User: The target is the small subunit of nitrite reductase (NADH) from Gammaproteobacteria.

Target sequence: MAAKFQKICQLDDIIPGTGVCALVNGEQVAVFRPRENDEVFAISNRDPFANSNVLSRGLTGEHQGELWVASPLKKQHFNLVTGACMEDERFNVKTYKVRVANGHVEISA

Starting minibinder sequence: MSVKEIQKKQYEKIEKIRKEKGEELGELLFDSLLDFLFLFAMKEDDFSEEEIKEKIKKIKEKDEKILKEGGDLIPVSSLFKDEKELLDFIKKQ

Here is the predicted structure of the unmutated complex.
Amino acid sequence: MAAKFQKICQLDDIIPGTGVCALVNGEQVAVFRPRENDEVFAISNRDPFANSNVLSRGLTGEHQGELWVASPLKKQHFNLVTGACMEDERFNVKTYKVRVANGHVEISA
Amino acid sequence: MSVKEIQKKQYEKIEKIRKEKGEELGELLFDSLLDFLFLFAMKEDDFSEEEIKEKIKKIKEKDEKILKEGGDLIPVSSLFKDEKELLDFIKKQ
Repeated sequence: MAAKFQKICQLDDIIPGTGVCALVNGEQVAVFRPRENDEVFAISNRDPFANSNVLSRGLTGEHQGELWVASPLKKQHFNLVTGACMEDERFNVKTYKVRVANGHVEISA
Repeated sequence: MSVKEIQKKQYEKIEKIRKEKGEELGELLFDSLLDFLFLFAMKEDDFSEEEIKEKIKKIKEKDEKILKEGGDLIPVSSLFKDEKELLDFIKKQ
């Protein structure tokens, strides 16, 4: 099935260094803008260690070129590209295809 | 000042502390900021006001210990005079 992108928000609605939550086809998606540029990343908002939708409220960071978000509840770090829990790779979060087109953030779910 | 403005400013201070005073002290402030941000997730989820008040109390207690570590280590909850001011701020978000 071909990917279909949906407009979520304008890029400038996401303060650099932070994230927002969007509802995409019934799923809560955390969308992060970790740097002062156009790069955006989309993962499930659900923290798998707590079964709570909190990840968009987390803190992003970077270590040796790898971007991550730390859960505000359980403190684990999730790689923004792969979704893998950096402390325990048996756990991960779903990642979503995301792009910036004409100043808008779009997600394929 | 919004939560996201507070978050961004505090993050910048944390990174400066990591570089100037070491990763251990930076991690104390980072952990404090994470707890602060959880308050706003709690408000949006199924947590009661009493649970939020309890978390605020624990955050302020932990941040008091951070303040005693050194004069330059200013945890995010110190931006608020007391627990009531922080709770009122959360409610307005």

Model: All structures and outcomes here are computed predictions, untested by experiment.

User: What's the binding verdict on the binder changes K4→T and L37→E together?

Model: Unfavorable: predicted binding is far weaker. In the parent, K4 on helix 1 lies against target I15 and T18 and hydrogen-bonds to the backbone of target G19, while L37 on helix 2 rests on target L59. The mutant cannot be placed reliably on the target. A carboxylate beside that leucine is probably costly, but either change could be responsible.

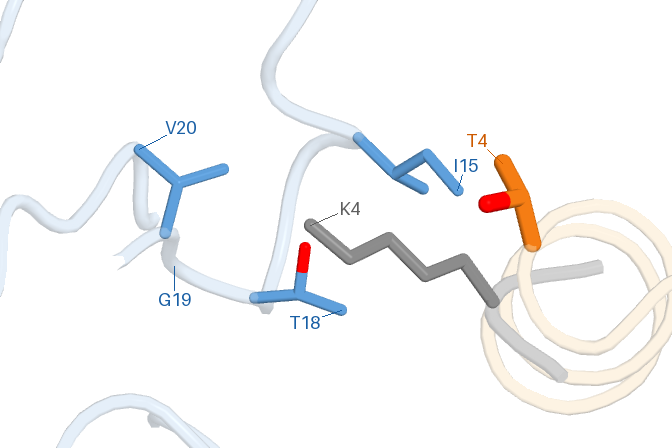
K4→T near target I15, T18, G19 and V20, with the old side chain gray, the new one orange and target residues blue. In every panel, a dashed line is a polar contact in that particular model; the description keeps to bonds found in a majority of the models.

User: Suppose E44→D were present. Would this be a poorer binder?

Model: No, it is predicted to be a better one, and it becomes the parent. Both glutamate and aspartate at this helix 2 position form a salt bridge with target R57. The shorter side chain may hold the charge in place with less loss of freedom, though the contacts themselves don't explain the gain.

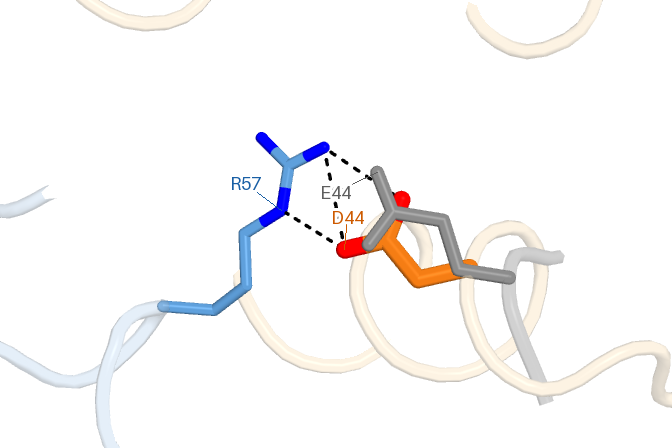
E44→D beside target R57.

User: What consequence does Y11→L have for binding?

Model: Essentially none is predicted, so the parent keeps Y11. On helix 1, the tyrosine hydrogen-bonds to the backbone of target T60, whereas leucine leans on target L59. The new nonpolar contact may roughly repay the lost polar one.

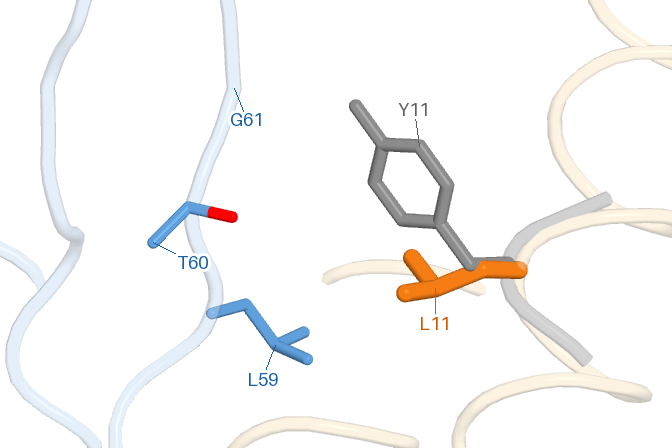
Y11→L with target L59, T60 and G61.

User: Does the D35→W mutant show enhanced affinity over the parent?

Model: No, its predicted affinity is greatly diminished. The parent's D35, on helix 2, forms a salt bridge with target K75, and with tryptophan no trustworthy arrangement emerges. Losing the charge, adding a bulky ring, or both could account for that.

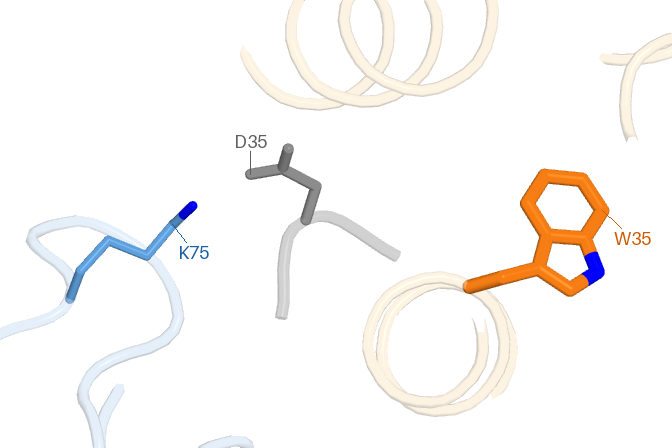
D35→W laid onto the parent's pose, beside target K75.

User: Label the mutant with F30→L and F38→I as gain, loss or neutral.

Model: A large predicted loss. Both rings sit on helix 2 of the parent: F30 meets target L59, W68 and A70, and F38 covers target P72 and L73. The mutant's placement is uncertain. Smaller aliphatic side chains may fill these patches poorly despite being hydrophobic, but the two effects can't be separated.

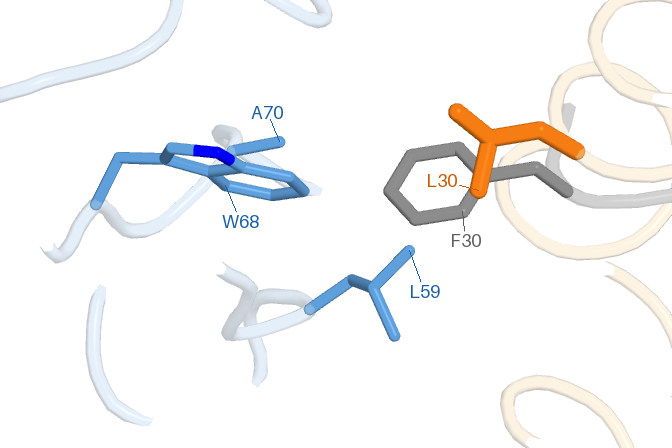
F30→L with target L59, W68 and A70.

User: What's the verdict on V3→L with L33→F?

Model: Unfavorable: much weaker binding is expected. Binder position 3, on helix 1, only grazes target R57 either way, and position 33, on helix 2, still touches target L59. Elsewhere, binder D45 gains a hydrogen bond to target S52, but binder K4 loses its hold on target T18 and G19, and binder Q7 leaves target L59. This suggests that helix 1 shifts, without showing which change is responsible.

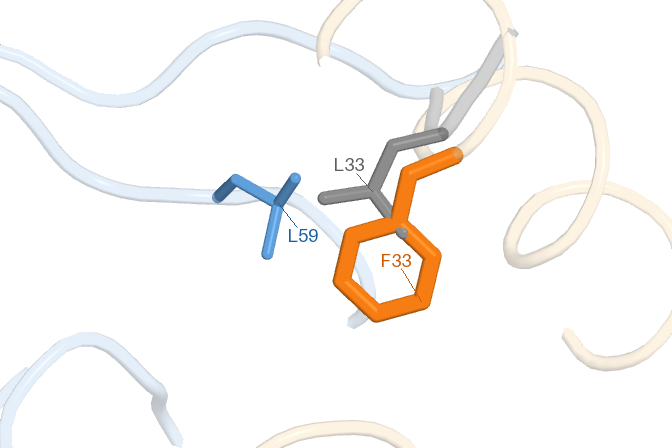
L33→F against target L59.

User: Suppose F30→W and D45→H were present. Would the binder be poorer?

Model: Yes, far poorer in the prediction. The parent's F30 fits against target L59, W68 and A70, while its D45, further along helix 2, just brushes target S52 and N53. No dependable complex is found for the mutant. Tryptophan may be too large for its patch, though replacing the acid with histidine could also matter.

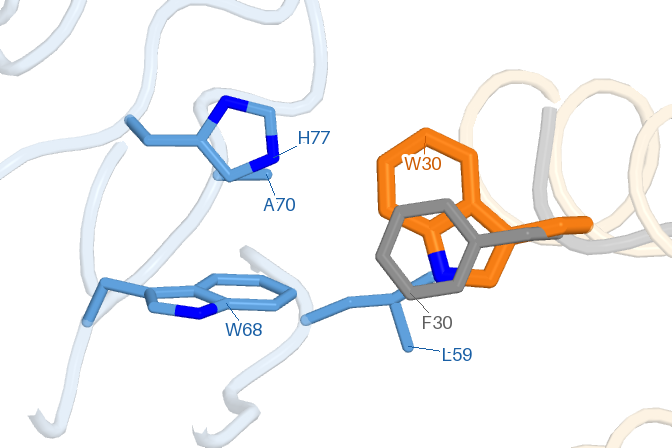
F30→W among target L59, W68, A70 and H77.

User: What does D44→Q do to binding?

Model: Predicted binding becomes much weaker. Glutamine cannot reproduce the salt bridge from binder D44 to target R57, and the mutant has no well-defined position on the target. Since both acids make that bridge, and glutamine is about the size of glutamate, the negative charge appears to be what counts.

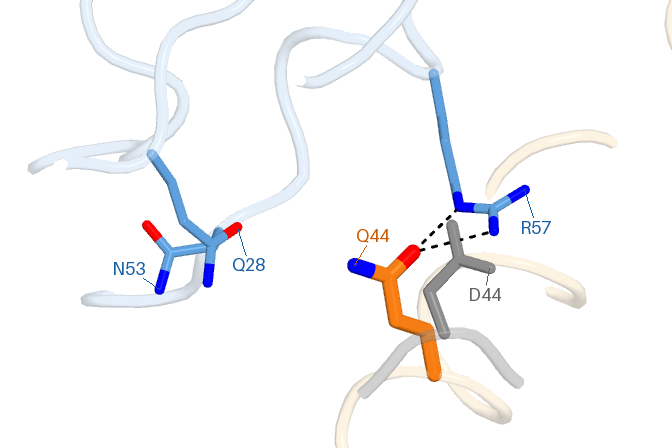
D44→Q with target Q28, N53 and R57.

User: Does F38→D enhance affinity over the parent?

Model: No, computed affinity is sharply diminished. Aspartate still touches target P72 and L73, as phenylalanine does, so the difference probably lies in the nature of the contact. A small charged group covers less of these nonpolar residues and is costly to strip of water.

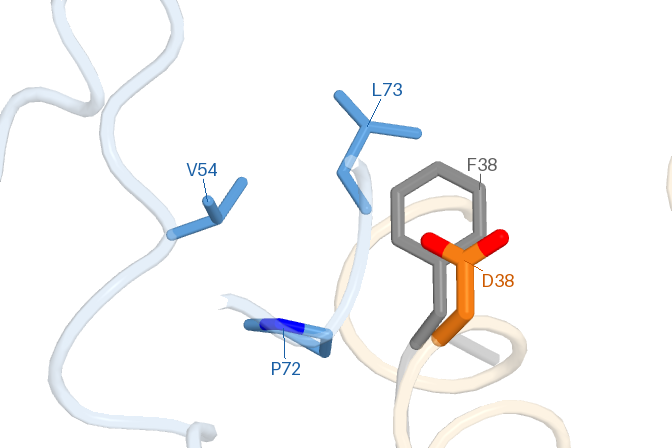
F38→D near target V54, P72 and L73.

User: Is L33→Q a gain, a loss or neutral?

Model: A loss, predicted to be large. Binder L33 is one of several side chains surrounding target L59, and with glutamine the binding mode is unresolved. A polar amide likely suits this hydrophobic cluster poorly.

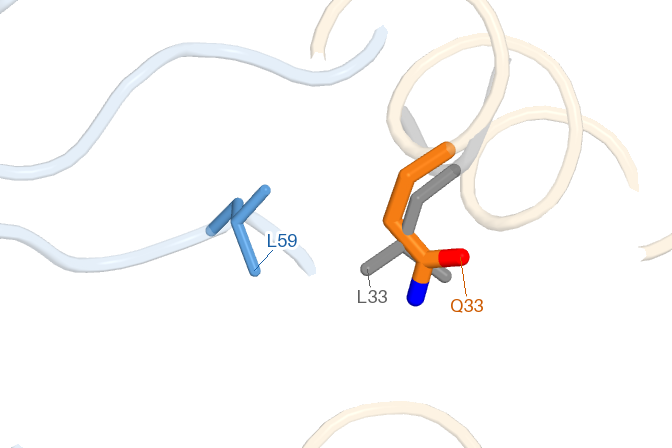
L33→Q beside target L59.

User: What's the binding verdict on L33→F with A41→E?

Model: Unfavorable: modelled binding is far weaker. In the parent, L33 touches target L59, and A41 on helix 2 nestles against target V54 and R57. The mutant yields no credible pose. Glutamate might seem a partner for that arginine, but there may be room only for something small. The phenylalanine's share is unclear from this pair.

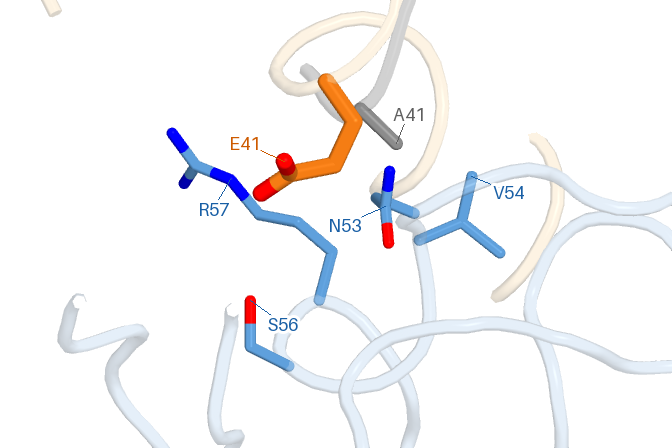
A41→E laid onto the parent's pose, with target N53, V54, S56 and R57.

User: Suppose the binder carried L37→Y. Would it bind more poorly?

Model: Yes, it is expected to bind far more poorly. The parent's L37 sits against target L59, and the mutant's contacts are too uncertain to read. Tyrosine's long ring and hydroxyl may not fit a snug nonpolar site, which would also agree with the earlier loss involving L37→E.

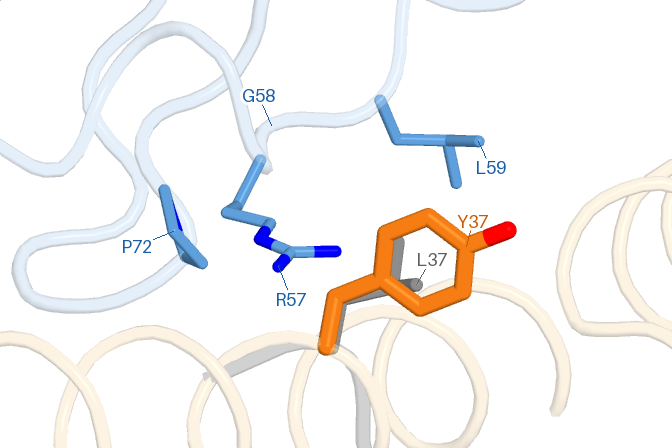
L37→Y laid onto the parent's pose, with target R57, G58, L59 and P72.

User: What consequence do F30→A and D35→P have together?

Model: Binding is predicted to become much weaker, with no reliable docking. Alanine removes the ring that meets target L59, W68 and A70. Proline removes the charge paired with target K75 and may also distort helix 2. Either could be enough.

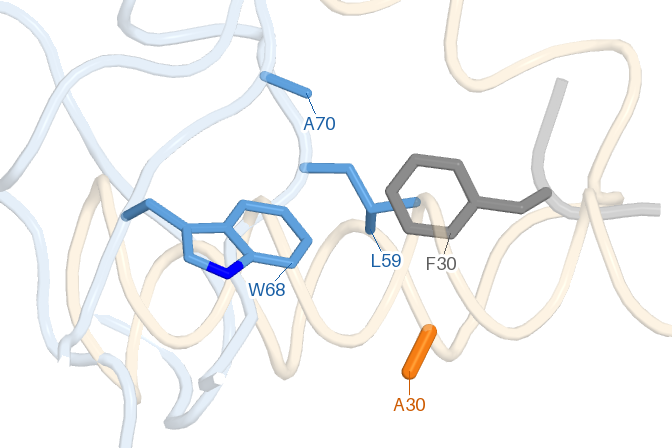
F30→A laid onto the parent's pose, near target L59, W68 and A70.

User: Does the mutant with K4→R and Y11→K show enhanced affinity?

Model: Yes, predicted affinity is enhanced, and both changes join D44 in the parent. Binder R4 keeps the contact with target T18 and the hydrogen bond to the target's G19 backbone, though it leaves target I15 and nears the like charge of target R57. Binder K11 keeps the backbone hydrogen bond to target T60, adds another to that threonine, and lies along target L59. Binder Q7 also reaches target T18. Lysine may combine what tyrosine and leucine each offer at position 11, but neither change is tested alone.

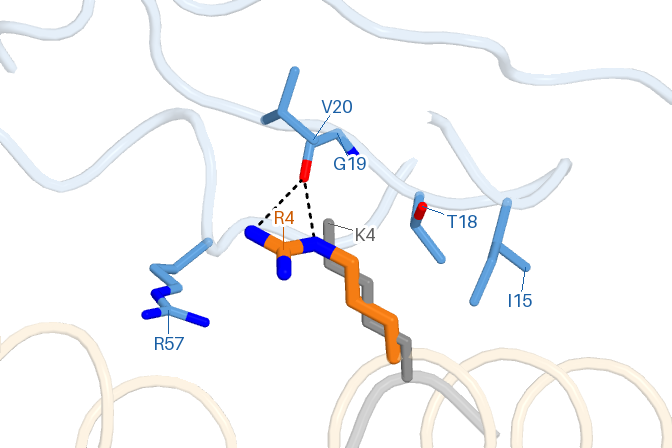
K4→R with target I15, T18, G19, V20 and R57.

User: Label L33→M with D45→E as gain, loss or neutral.

Model: A predicted gain, and both are carried forward. Methionine preserves leucine's contact with target L59. Where binder D45 only skims target S52 and N53, E45 rests against that asparagine and hydrogen-bonds to its backbone. The extra reach plausibly helps, although methionine may contribute too.

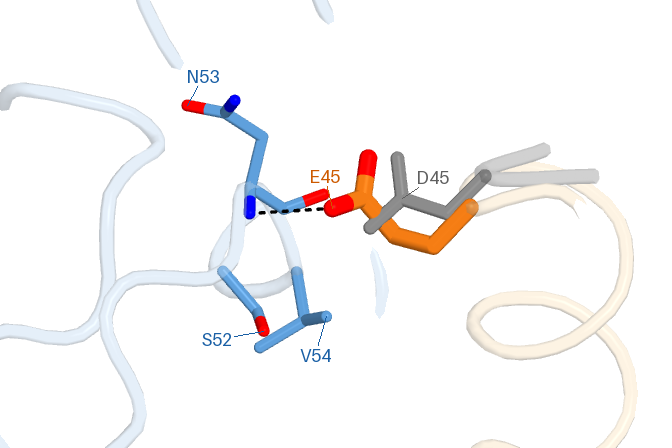
D45→E beside target S52, N53 and V54.

User: What's the verdict on M33→F?

Model: Indifferent: no real change in predicted binding, so M33 stays. Both side chains contact target L59, suggesting that this position accepts various hydrophobic shapes. The earlier losses involving F33 may therefore owe more to V3→L and A41→E, though those mutants have a different parent.

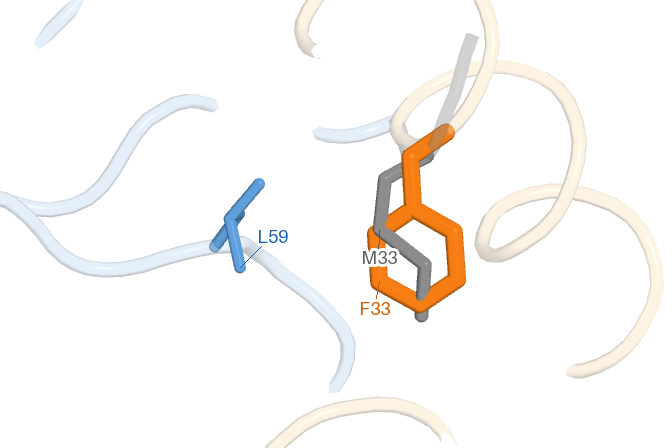
M33→F against target L59.

User: Suppose K11→Y and A41→N were present. Would this be a poorer binder?

Model: Yes, a far poorer one by prediction, with no convincing placement. The parent's K11 touches target G17 and L59 and hydrogen-bonds to target T60, while its A41 sits against target V54 and R57. Tyrosine at 11 is compatible with docking in earlier designs, so crowding by asparagine is a reasonable but unproven suspect.

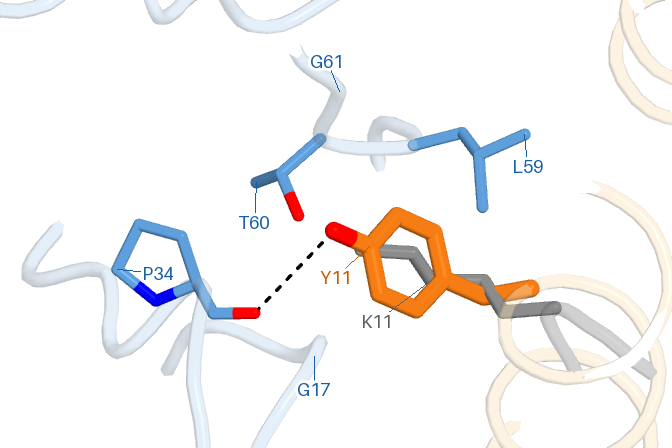
K11→Y with target G17, P34, L59, T60 and G61.

User: What happens to binding with F40→Y and E45→D?

Model: Computed binding becomes much weaker. On helix 2, Y40 keeps phenylalanine's contact with target R57 and adds a hydrogen bond to it through the binder backbone, and binder D44 also presses against that arginine. Binder D45 trades the contacts with target N53 for a hydrogen bond to target S52. Meanwhile binder R4 moves away from target R57, binder F38 loses target P72, and binder A41 loses target V54. The lost nonpolar packing may outweigh the gains, but neither change can be singled out.

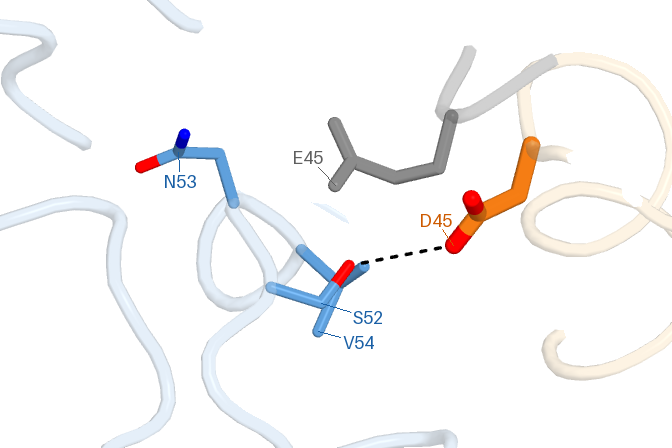
E45→D near target S52, N53 and V54.

User: Which design is best overall?

Model: The one carrying K4→R, Y11→K, L33→M, E44→D and D45→E. It is predicted to bind far better than the starting design, and its interface is modelled with confidence.

Final sequence: MSVREIQKKQKEKIEKIRKEKGEELGELLFDSMLDFLFLFAMKDEDFSEEEIKEKIKKIKEKDEKILKEGGDLIPVSSLFKDEKELLDFIKKQ

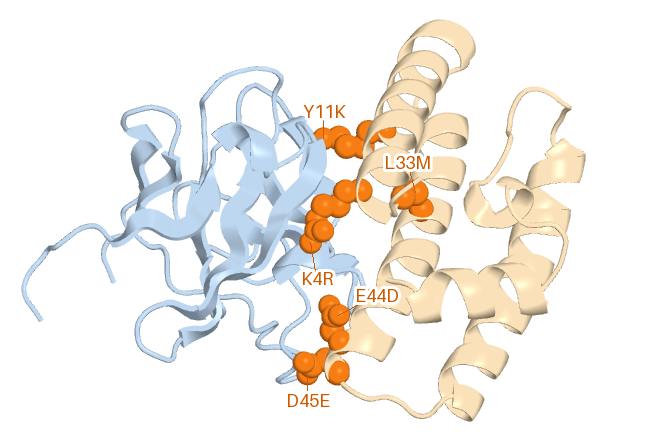
The whole final complex, with the target pale blue, the binder pale orange and side chains that differ from the start as orange spheres.

User: What does this target want from a binder?

Model: The predictions favor a hydrophobic face on helix 2. Binder F30, M33, L34 and L37 gather around target L59, and binder F38 covers target P72 and L73. The favored choices are phenylalanine at 30 and 38, leucine at 37 and a small alanine at 41, while 33 takes methionine or phenylalanine about equally.

Acids flank that face. Binder D31 and D35 pair with target K75, and binder D44 pairs with target R57, where aspartate does better than glutamate. Binder E45 reaches target N53. On helix 1, the long basic side chains of R4 and K11 offer hydrogen bonds to target G19 and T60. Support for positions 4, 11 and 45 comes from paired changes, as does that for 30 and 41.

The predictions argue against polar or charged residues in the hydrophobic face, losing the acids at 35 or 44, and extra bulk at 37 or, less certainly, at 30 and 41. They also disfavor gaining hydrogen bonds at the expense of nonpolar packing.